# Shaping a minibinder against adipocyte plasma membrane-associated protein

The target was adipocyte plasma membrane-associated protein from a jawed vertebrate, possibly a single domain of it, and the binder was a 73-residue miniprotein.

Target sequence: MTRDGRKIYFTDSSSKWQRKDYCLLIMEASDDGRLLEYDTVTKEVRVLMGGLRFPNGVQISPAEDFVLVAETTMARIRRYYVSGLMKGGEDMFVENMPGFPDNIRLSSSGGYWVAMSAIRTNPGFSMLDFLSEKPWIKRIIFKLLSPETVIKFVPKYSLVVELSDTGSYRRSFHDPNGMVATYISEAHEYNGHLYLGSFRSPFICRLDLKDV

Starting binder: MRRPARYALLIEQEEDEDGNPYVTVRVYLLTDDGELVELEAREYDPPEEFDASLWEFAQRYEAIARALVEEYQ

This is the structural model for those sequences.
């Protein structure tokens, strides 16, 4: 939502999967996701971007001149300009990320915290990257195996990165064994602390940024 | 030890007084109270491509971090 409360930016992803089955959503390669704008004054909904693959987190810039959208299965963040000279344009904010971005939140330094509840097996072969071009194989796997079985093959490594206002990496928080905050989906900075939340954990992990 | 240590890493690229980049790696232990306590911080020369090295950096220090946490416990 913009500061004046007029514009709301959101996504519609594939309706095929429930969000509780997050691992299955990561493996789906649907390209019918959209970035949308709701004008609370005119009550109009506009499509800003189409053809997104698993659009997830959305974050407006501090200056409200662009909106970022996480394209989870593509391991990248897209940008759409909503004001200024670049209005209506789009570009790539960051690509080839080390994990699959979930939520995007503002950092106190003018950048962005990006939670990645699943990592890519870098270097080497990534099963998720391979299957992204073969959705029929993914559909067969999901028909034969339960979600609980499929998740056993997903690494438990959790990763959160802080990006600068231009998309450069500043900081990264690593949970290599998934023992601190398994499957981190959100990182929220408040009053010198970083709060880490997960779609599979009932508690929130806290990191004191003031000590760093 | 019967269970893996509950640890995490915070990796940050910084600049020294002359503007030369360096990387700080901080090792944290998760306490039973749910707080992250810093055990150690080390400074390193930055890799040429930080995002490409992010995974390798973390993997290299996973065993070191585990050993540090075990020594601390």
């Amino acid at each position: 939502m913009t500061r004046d409360g007029r514009k709301i930016y959101f996504t519609d992803s594939s309706s095929k999967w429930q969000r509780k089955d997050y691992c299955l959503l990561i493996m789906e390669a649907s390209d019918d996701g959209r970035l949308l704008e709701y004008d609370t004054v005119t009550k109009e909904v506009r499509v800003l971007m189409g053809g997104l693959r698993f659009p997830n987190g959305v974050q407006i810039s501090p200056a409200e001149d662009f909106v970022l959208v996480a394209e989870t299965t593509m391991a990248r963040i897209r940008r759409y300009y909503v004001s200024g000279l670049m209005k209506g344009g789009e570009d790539m904010f960051v690509e080839n990320m080390p994990g699959f971005p979930d939520n995007i939140r503002l950092s106190s330094s003018g950048g962005y915290w990006v939670a990645m509840s699943a990592i890519r097996t870098n270097p080497g072969f990534s099963m998720l990257d391979f299957l992204s071009e073969k959705p029929w194989i993914k559909r067969i796997i999901f028909k034969l195996l339960s979600p609980e079985t499929v998740i056993k093959f997903v690494p438990k490594y959790s990763l959160v990165v802080e990006l600068s206002d231009t998309g450069s990496y500043r900081r990264s928080f690593h949970d290599p064994n998934g023992m601190v905050a398994t499957y981190i989906s959100e990182a929220h900075e408040y009053n010198g602390h970083l709060y880490l939340g997960s779609f599979r954990s009932p508690f929130i992990c806290r990191l004191d940024l003031k000590d760093v | 030890m019967r269970r893996p240590a509950r640890y995490a890493l915070l990796i940050e690229q910084e600049e020294d007084e002359d503007g030369n980049p360096y990387v700080t790696v901080r090792v944290y232990l998760l306490t039973d109270d749910g707080e992250l306590v810093e055990l150690e911080a080390r400074e390193y020369d930055p890799p040429e491509e930080f995002d490409a090295s992010l995974w390798e950096f973390a993997q290299r220090y996973e065993a070191i971090a585990r050993a540090l946490v075990e020594e601390y416990q």

The binder's first strand lay alongside a target strand, with Leu9, Ile11 and Gln13 forming backbone hydrogen bonds to target His174, Ser172 and Arg170, respectively. On one side of this pairing, binder Ala8, Leu10 and Leu36 rested against target Phe173. On the other, the binder's helix brought Leu54 to target Pro98 and Trp55 to target Ile119 and Tyr157.

All structures and binding outcomes described here were computed, and none was measured. Each design was made from, and compared with, the best design so far. Mutations always refer to the binder, and residues numbered above 73 belong to the target.

## Design 1

Leu9Phe, in the first strand, was predicted to boost binding. The backbone bond to target His174 remained, and the new ring also lay against His174 and Pro176. Aromatic rings pair well with histidine and proline, which probably explains the gain. The mutation was carried forward.

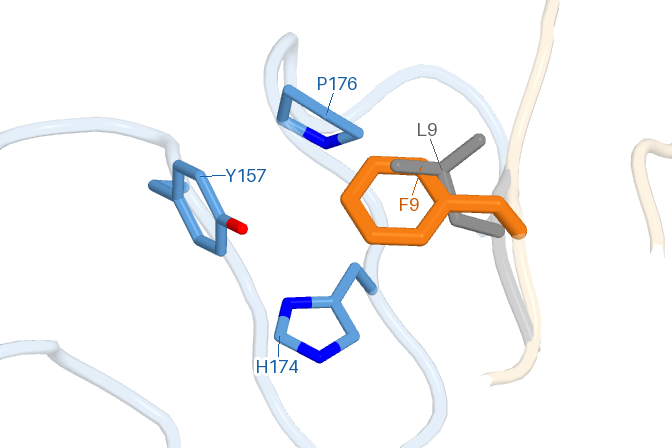
Leu9Phe near target Tyr157, His174 and Pro176, with the old side chain gray, the new one orange and target residues blue. The close-ups each come from a single predicted structure, whose polar contacts are dashed; the text goes by what most predictions agree on, which may be fewer bonds.

## Design 2

Glu12Arg, Asp51Ser and Leu54Phe together ranked higher. On the helix, Leu54 had touched target Pro98 and Tyr169, whereas Phe54 spread across Pro98, Leu159, Val161, Ser172 and His174. Ser51 gave up a contact with target Ser168. In the strand, Arg12 reached target Val212 but replaced a salt bridge to Arg171 with a like-charge pairing. Fuller hydrophobic packing may have outweighed these costs, although no mutation was tested alone. All three were kept.

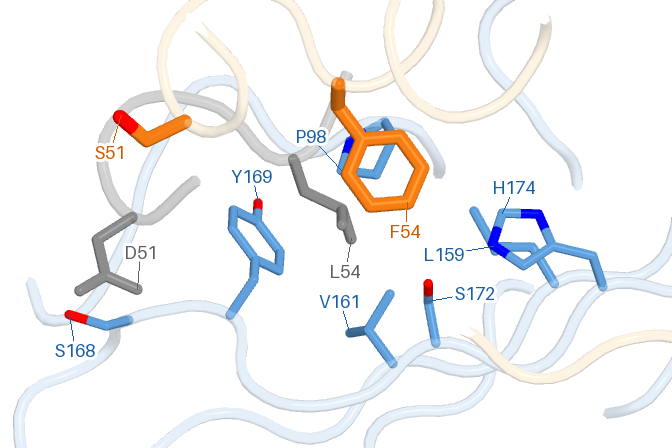
Leu54Phe and Asp51Ser with target Pro98, Leu159, Val161, Ser168, Tyr169, Ser172 and His174.

## Design 3

Phe9Ile, Leu10Met and Tyr28Phe were expected to reduce affinity sharply. Ile9 held the backbone bond but lost the ring's packing against target His174 and Pro176, plausibly undoing the gain of design 1. Met10 traded target Arg171 for Ser172, while Phe28, in the second strand, still touched Leu207. Binder Phe54 also slipped away from Leu159 and Val161.

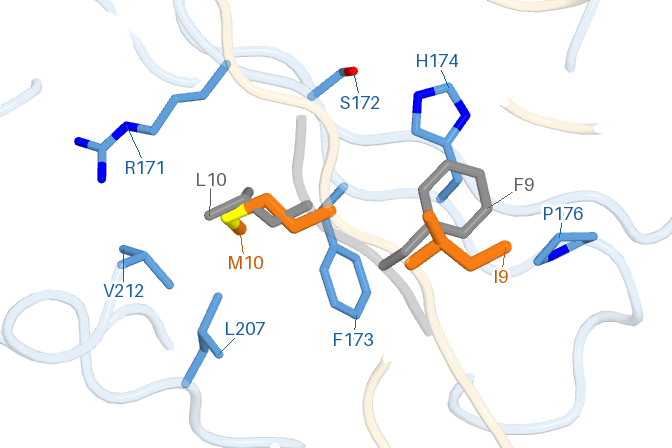
Leu10Met and Phe9Ile with target Arg171, Ser172, Phe173, His174, Pro176 and Val212.

## Design 4

Ala8Glu with Glu62Asp ranked far lower. Ala8 had sat against target Phe173, and the helix's Glu62 against Pro176. The variant could not be placed reliably on the target, so its contacts are unknown. Burying a carboxylate where a methyl group had met an aromatic ring could have been costly, but Asp62 may share responsibility.

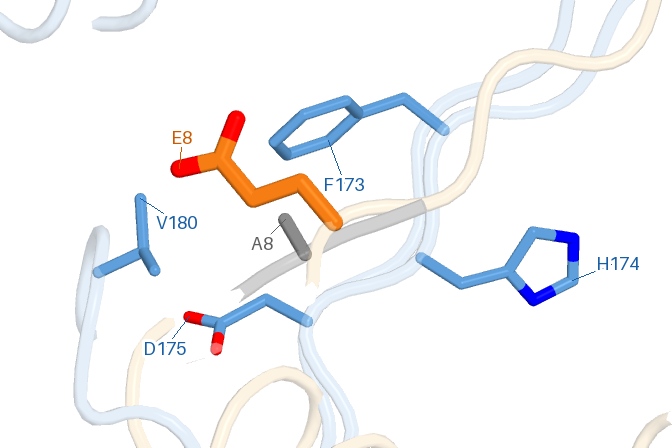
Ala8Glu, laid onto the earlier design's pose, near target Phe173, His174, Asp175 and Val180.

## Design 5

Leu10Phe, Phe54Gln and Trp55Lys were predicted to diminish binding greatly. Trp55 had nestled among target Pro98, Ile119, Tyr157, Leu159 and nearby loop residues, hydrogen bonding to the backbone of Pro98 and Arg120. Lys55 only grazed Pro123, Gln54 found no stable partner, and the binder shifted. Phe10 did reach target Leu207 and Leu209, so replacing the helix's aromatic rings with polar groups was the likelier cause.

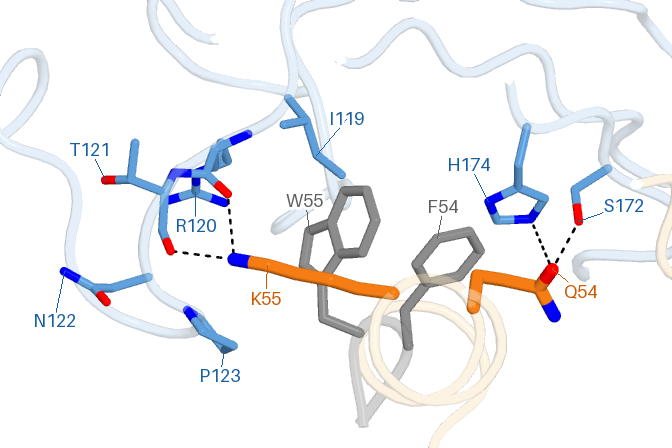
Trp55Lys and Phe54Gln with target Ile119, Arg120, Pro123, Ser172 and His174.

## Design 6

Leu10Met, Gln13Arg and Ser53Asn ranked much lower. Leu10 and Gln13 had belonged to the strand pairing, while Ser53, on the helix, had only brushed target Asn122. No dependable binding arrangement emerged, leaving the cause open. Arg13 might have been repelled by target Arg170, and Met10 had now appeared in two poorly ranked designs.

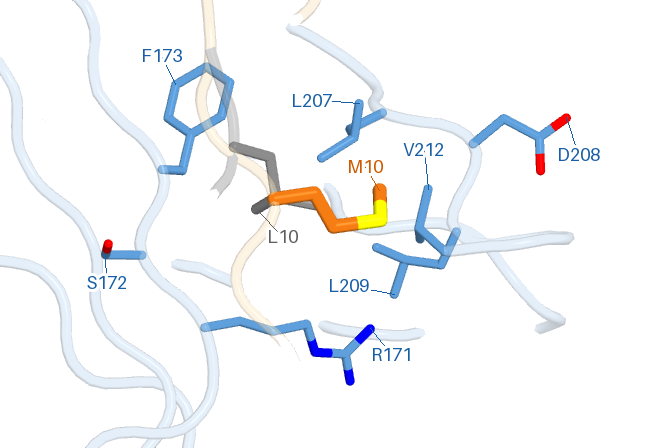
Leu10Met, laid onto the earlier design's pose, near target Arg171, Phe173, Leu207 and Val212.

## Design 7

Ala5Lys and Gln13Asp left predicted affinity essentially unchanged. Loop position 5 skimmed target Met179 with either side chain. Asp13 preserved the backbone bond to target Arg170 but formed no salt bridge, so its complementary charge apparently went unused. Neither mutation was kept.

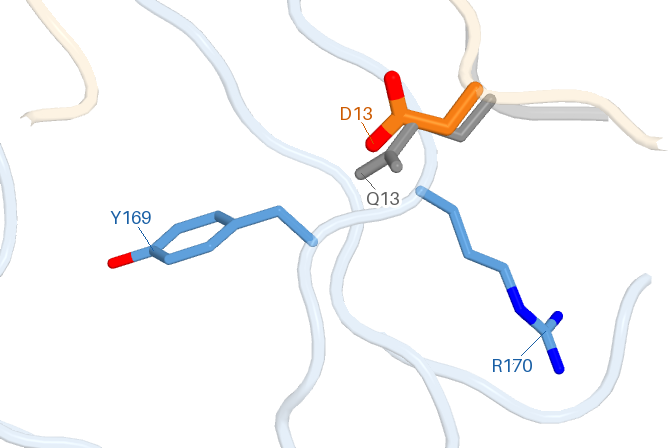
Gln13Asp beside target Tyr169 and Arg170.

## Design 8

Arg6Trp, Phe50Leu and Trp55Gln were expected to reduce affinity severely. Loop position 6 still touched target Met179, and helix position 50 had no lasting contact before or after. Gln55 retained the hydrogen bond to the backbone of target Arg120 and touched Pro123, but lost the broad packing of the indole ring. This suggested that the hydrogen bond could not substitute for a large nonpolar surface.

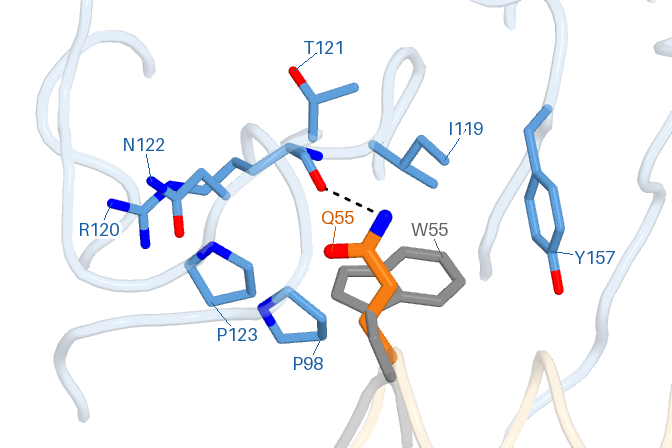
Trp55Gln among target Pro98, Ile119, Arg120, Pro123 and Tyr157.

## Design 9

Arg26Met and Phe50Ile ranked about level with the best design so far and were not retained. In the second strand, Met26 lost arginine's hydrogen bond to the backbone of target Asp211 and its contact with Val212. Ile50 stayed clear of the target. The salt bridge from binder Glu35 to target Arg206 also vanished, so these peripheral interactions seemed dispensable.

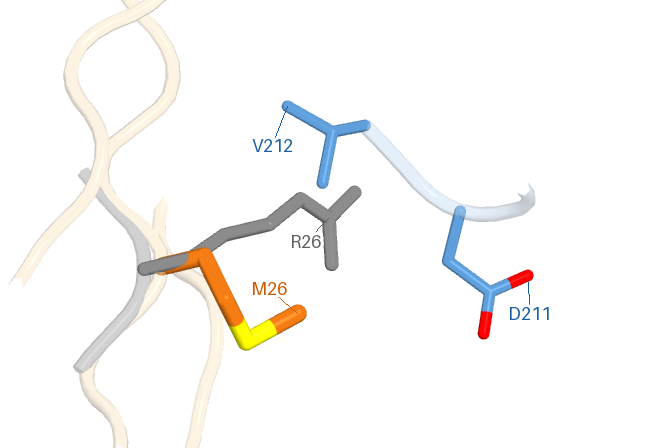
Arg26Met near target Asp211 and Val212.

## Design 10

Arg6Lys and Phe9Trp were predicted to diminish binding markedly. Both kept their partners, target Met179 for Lys6 and His174 and Pro176 for Trp9. Elsewhere, however, binder Gln13 lost its backbone bond to Arg170, Phe54 left His174, and Trp55 lost its bond to Arg120. The bulkier ring may have nudged both strand and helix out of place, though its effect was not isolated.

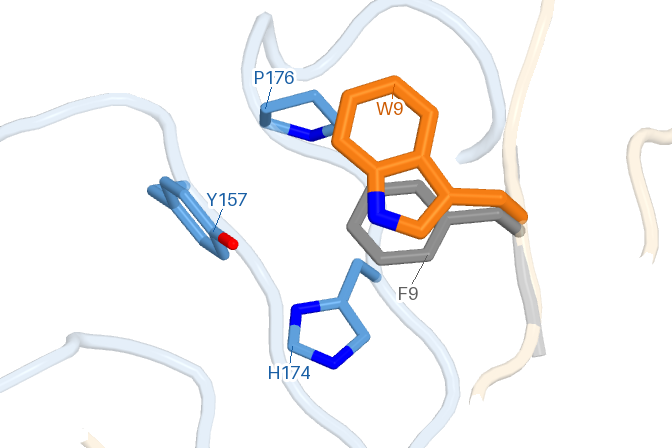
Phe9Trp with target Tyr157, His174 and Pro176.

## Design 11

Phe54Ile ranked lower. Isoleucine still touched target Pro98 and His174 but no longer reached Leu159, Val161 or Ser172. As a lone mutation, it gave direct support to Phe54: hydrophobicity was apparently insufficient without the reach of the ring.

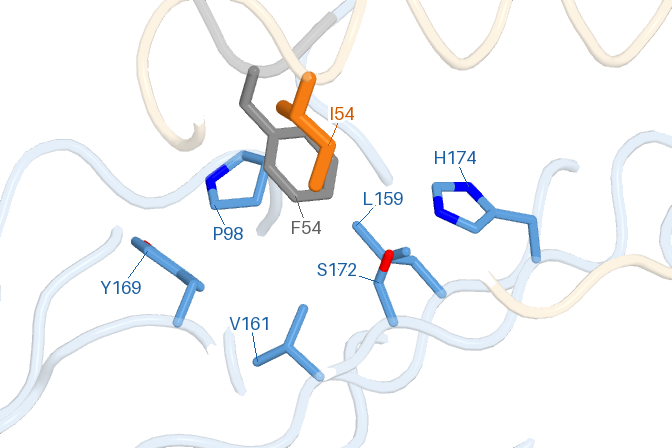
Phe54Ile with target Pro98, Leu159, Val161, Ser172 and His174.

## Design 12

Leu10Phe, Gln13Tyr and Ser51Asn were expected to enhance affinity. Phe10 stayed on target Arg171 and Phe173 and added Ser172 and Leu209. Tyr13 kept the backbone bond and also lay against target Arg170, a common pairing for an aromatic ring. Where Ser51 had been idle, Asn51 hydrogen bonded to target Ser168 and the backbone of Tyr169. Any of these could have helped, and all were carried forward. The presence of Phe10 here strengthened the case that design 5 had suffered from its helix mutations.

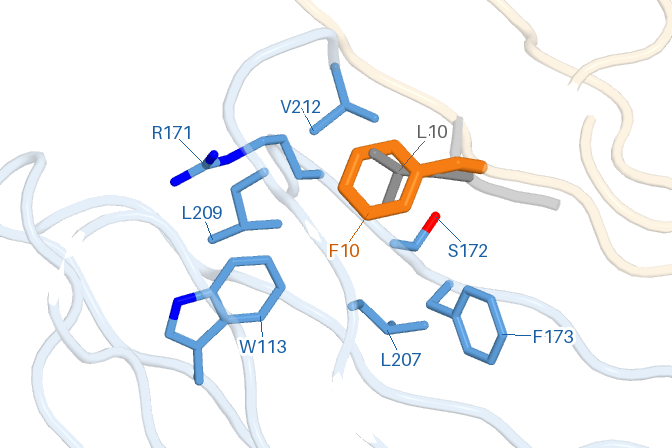
Leu10Phe among target Arg171, Ser172, Phe173, Leu207, Leu209 and Val212.

## Design 13

Arg12Ile and Leu30Val ranked higher, and both were kept. Ile12 touched target Arg171 and Val212 as arginine had, and Val30, in the second strand, stayed on Met179 and Val180. These unchanged contacts do not explain the gain. Removing a positive charge beside Arg171 may have helped, as may the preference of β-branched residues for strands.

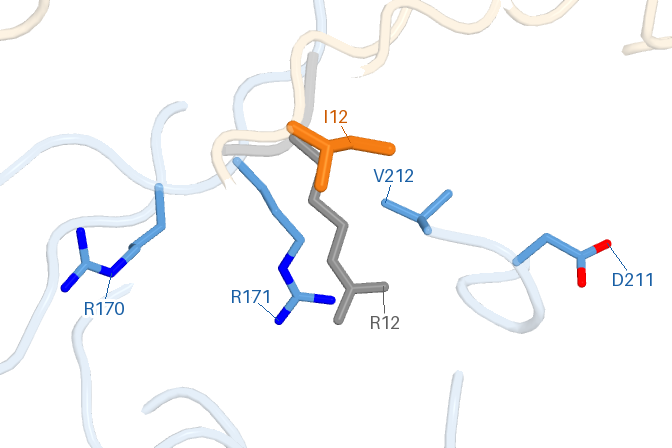
Arg12Ile with target Arg170, Arg171, Asp211 and Val212.

## Design 14

Tyr7Trp, Leu36Lys and Glu62Val were predicted to diminish binding. Trp7 remained on target Pro176, as did Val62, which also reached Tyr157. In the third strand, Lys36 abandoned leucine's contact with target Phe173 and merely approached Asp208. Losing nonpolar cover over Phe173 was the most plausible cost.

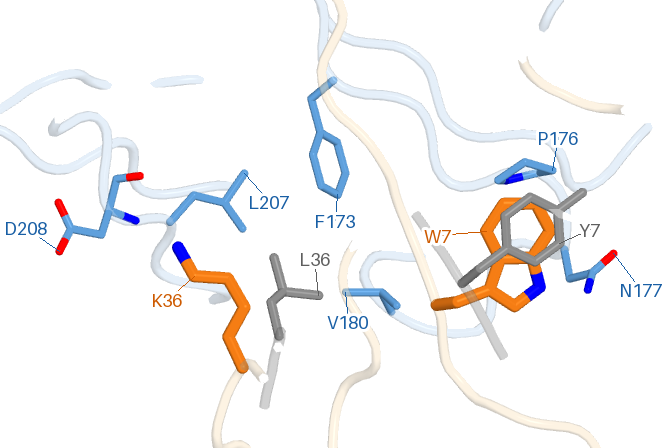
Tyr7Trp and Leu36Lys with target Phe173, Pro176 and Asp208.

## Design 15

Tyr13Arg with Glu56Asp ranked far lower. Arg13 kept the backbone bond and side-chain contact with target Arg170, while helix position 56 stayed off the target. Binder Asn51 lost its bond to the Tyr169 backbone. Repulsion between the arginines would fit both this result and design 6, although aspartate could also have weakened the helix.

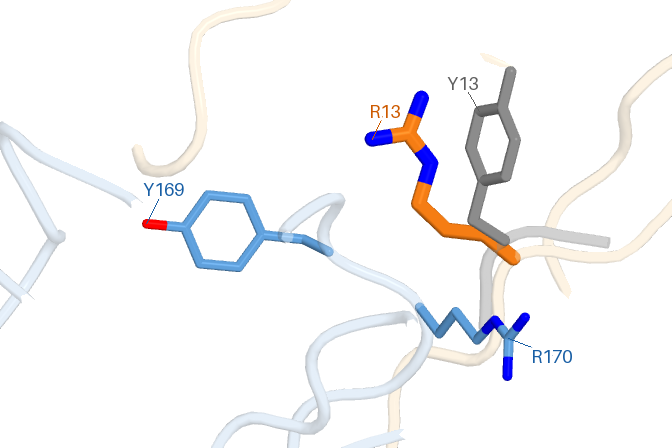
Tyr13Arg beside target Tyr169 and Arg170.

## Design 16

Asn51Thr and Trp55Ile were expected to reduce affinity substantially. Thr51 lost hold of target Ser168 and Tyr169. Ile55 reached only Pro98, giving up Ile119, Tyr157, Leu159 and the bond to Arg120. Like lysine and glutamine before it, isoleucine seemed unable to fill the space occupied by tryptophan, though the loss at position 51 may have contributed.

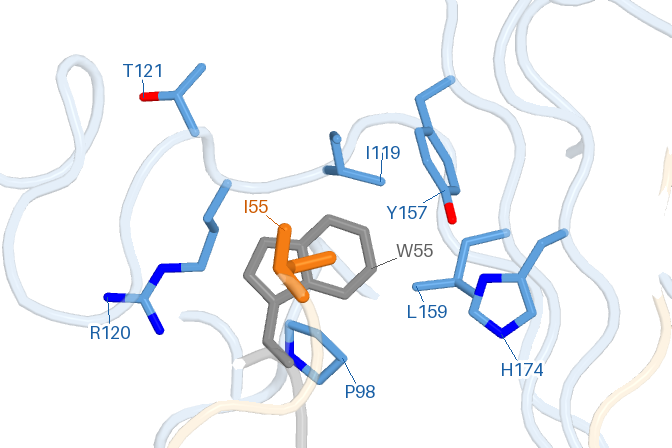
Trp55Ile among target Pro98, Ile119, Arg120, Tyr157 and Leu159.

## Design 17

Phe50Leu, Asn51Lys and Glu56Leu, all on the helix, ranked much lower. Lys51 only grazed target Ser168 and Tyr169 and lost the backbone hydrogen bond, perhaps being too long and flexible to replace asparagine's amide. Leu50 lost a faint contact with Tyr169, and position 56 still touched nothing consistently. The contacts account only partly for so large a drop.

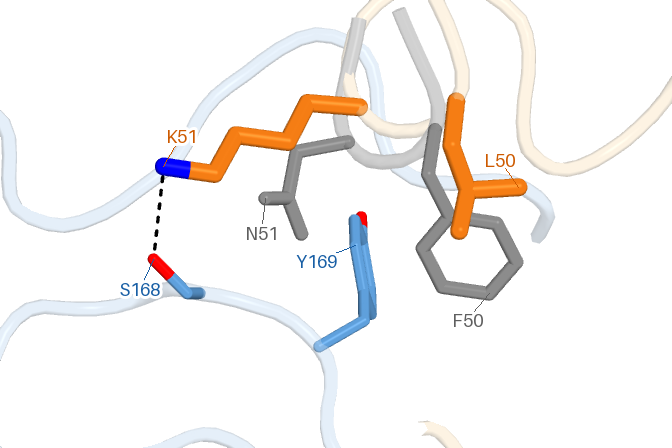
Asn51Lys and Phe50Leu near target Ser168 and Tyr169.

## The final design

Design 13 was the best overall, ranking far above the start with a confidently predicted interface. Relative to the start, it carried Leu9Phe, Leu10Phe, Glu12Ile, Gln13Tyr, Leu30Val, Asp51Asn and Leu54Phe.

Final binder: MRRPARYAFFIIYEEDEDGNPYVTVRVYLVTDDGELVELEAREYDPPEEFNASFWEFAQRYEAIARALVEEYQ

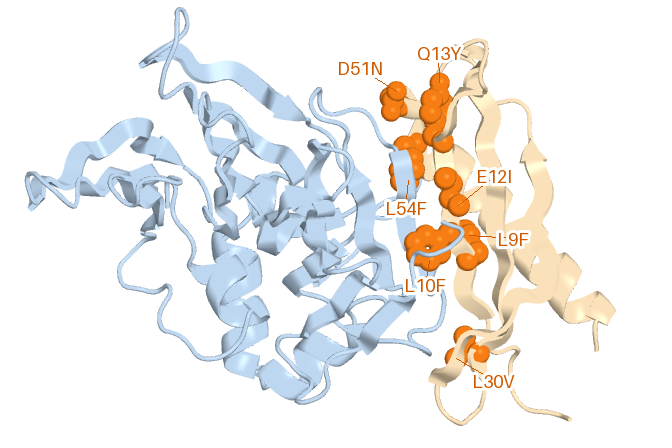
The final complex, with the target pale blue, the binder pale orange and side chains that differ from the start as orange spheres.

## What this target wants from a binder

The predictions favored a binder strand paired with target Arg170 through His174, flanked by well-fitted aromatic rings. The clearest evidence supported Phe9 against target His174 and Pro176, and Phe54 on the patch around Pro98 and Val161. Trp55, among target Pro98, Ile119, Tyr157 and Leu159, also appeared central, since every design that replaced it ranked far lower.

Combined mutations gave more tentative support to nonpolar residues at binder positions 8, 10 and 36 over target Phe173, uncharged Ile12 and Tyr13 beside the target's arginines, and Asn51 bonding to the Tyr169 backbone. The predictions argued against smaller or polar side chains at 54 and 55 and, less firmly, against charges near Phe173, arginine at 13, methionine at 10, and isoleucine or tryptophan in place of Phe9.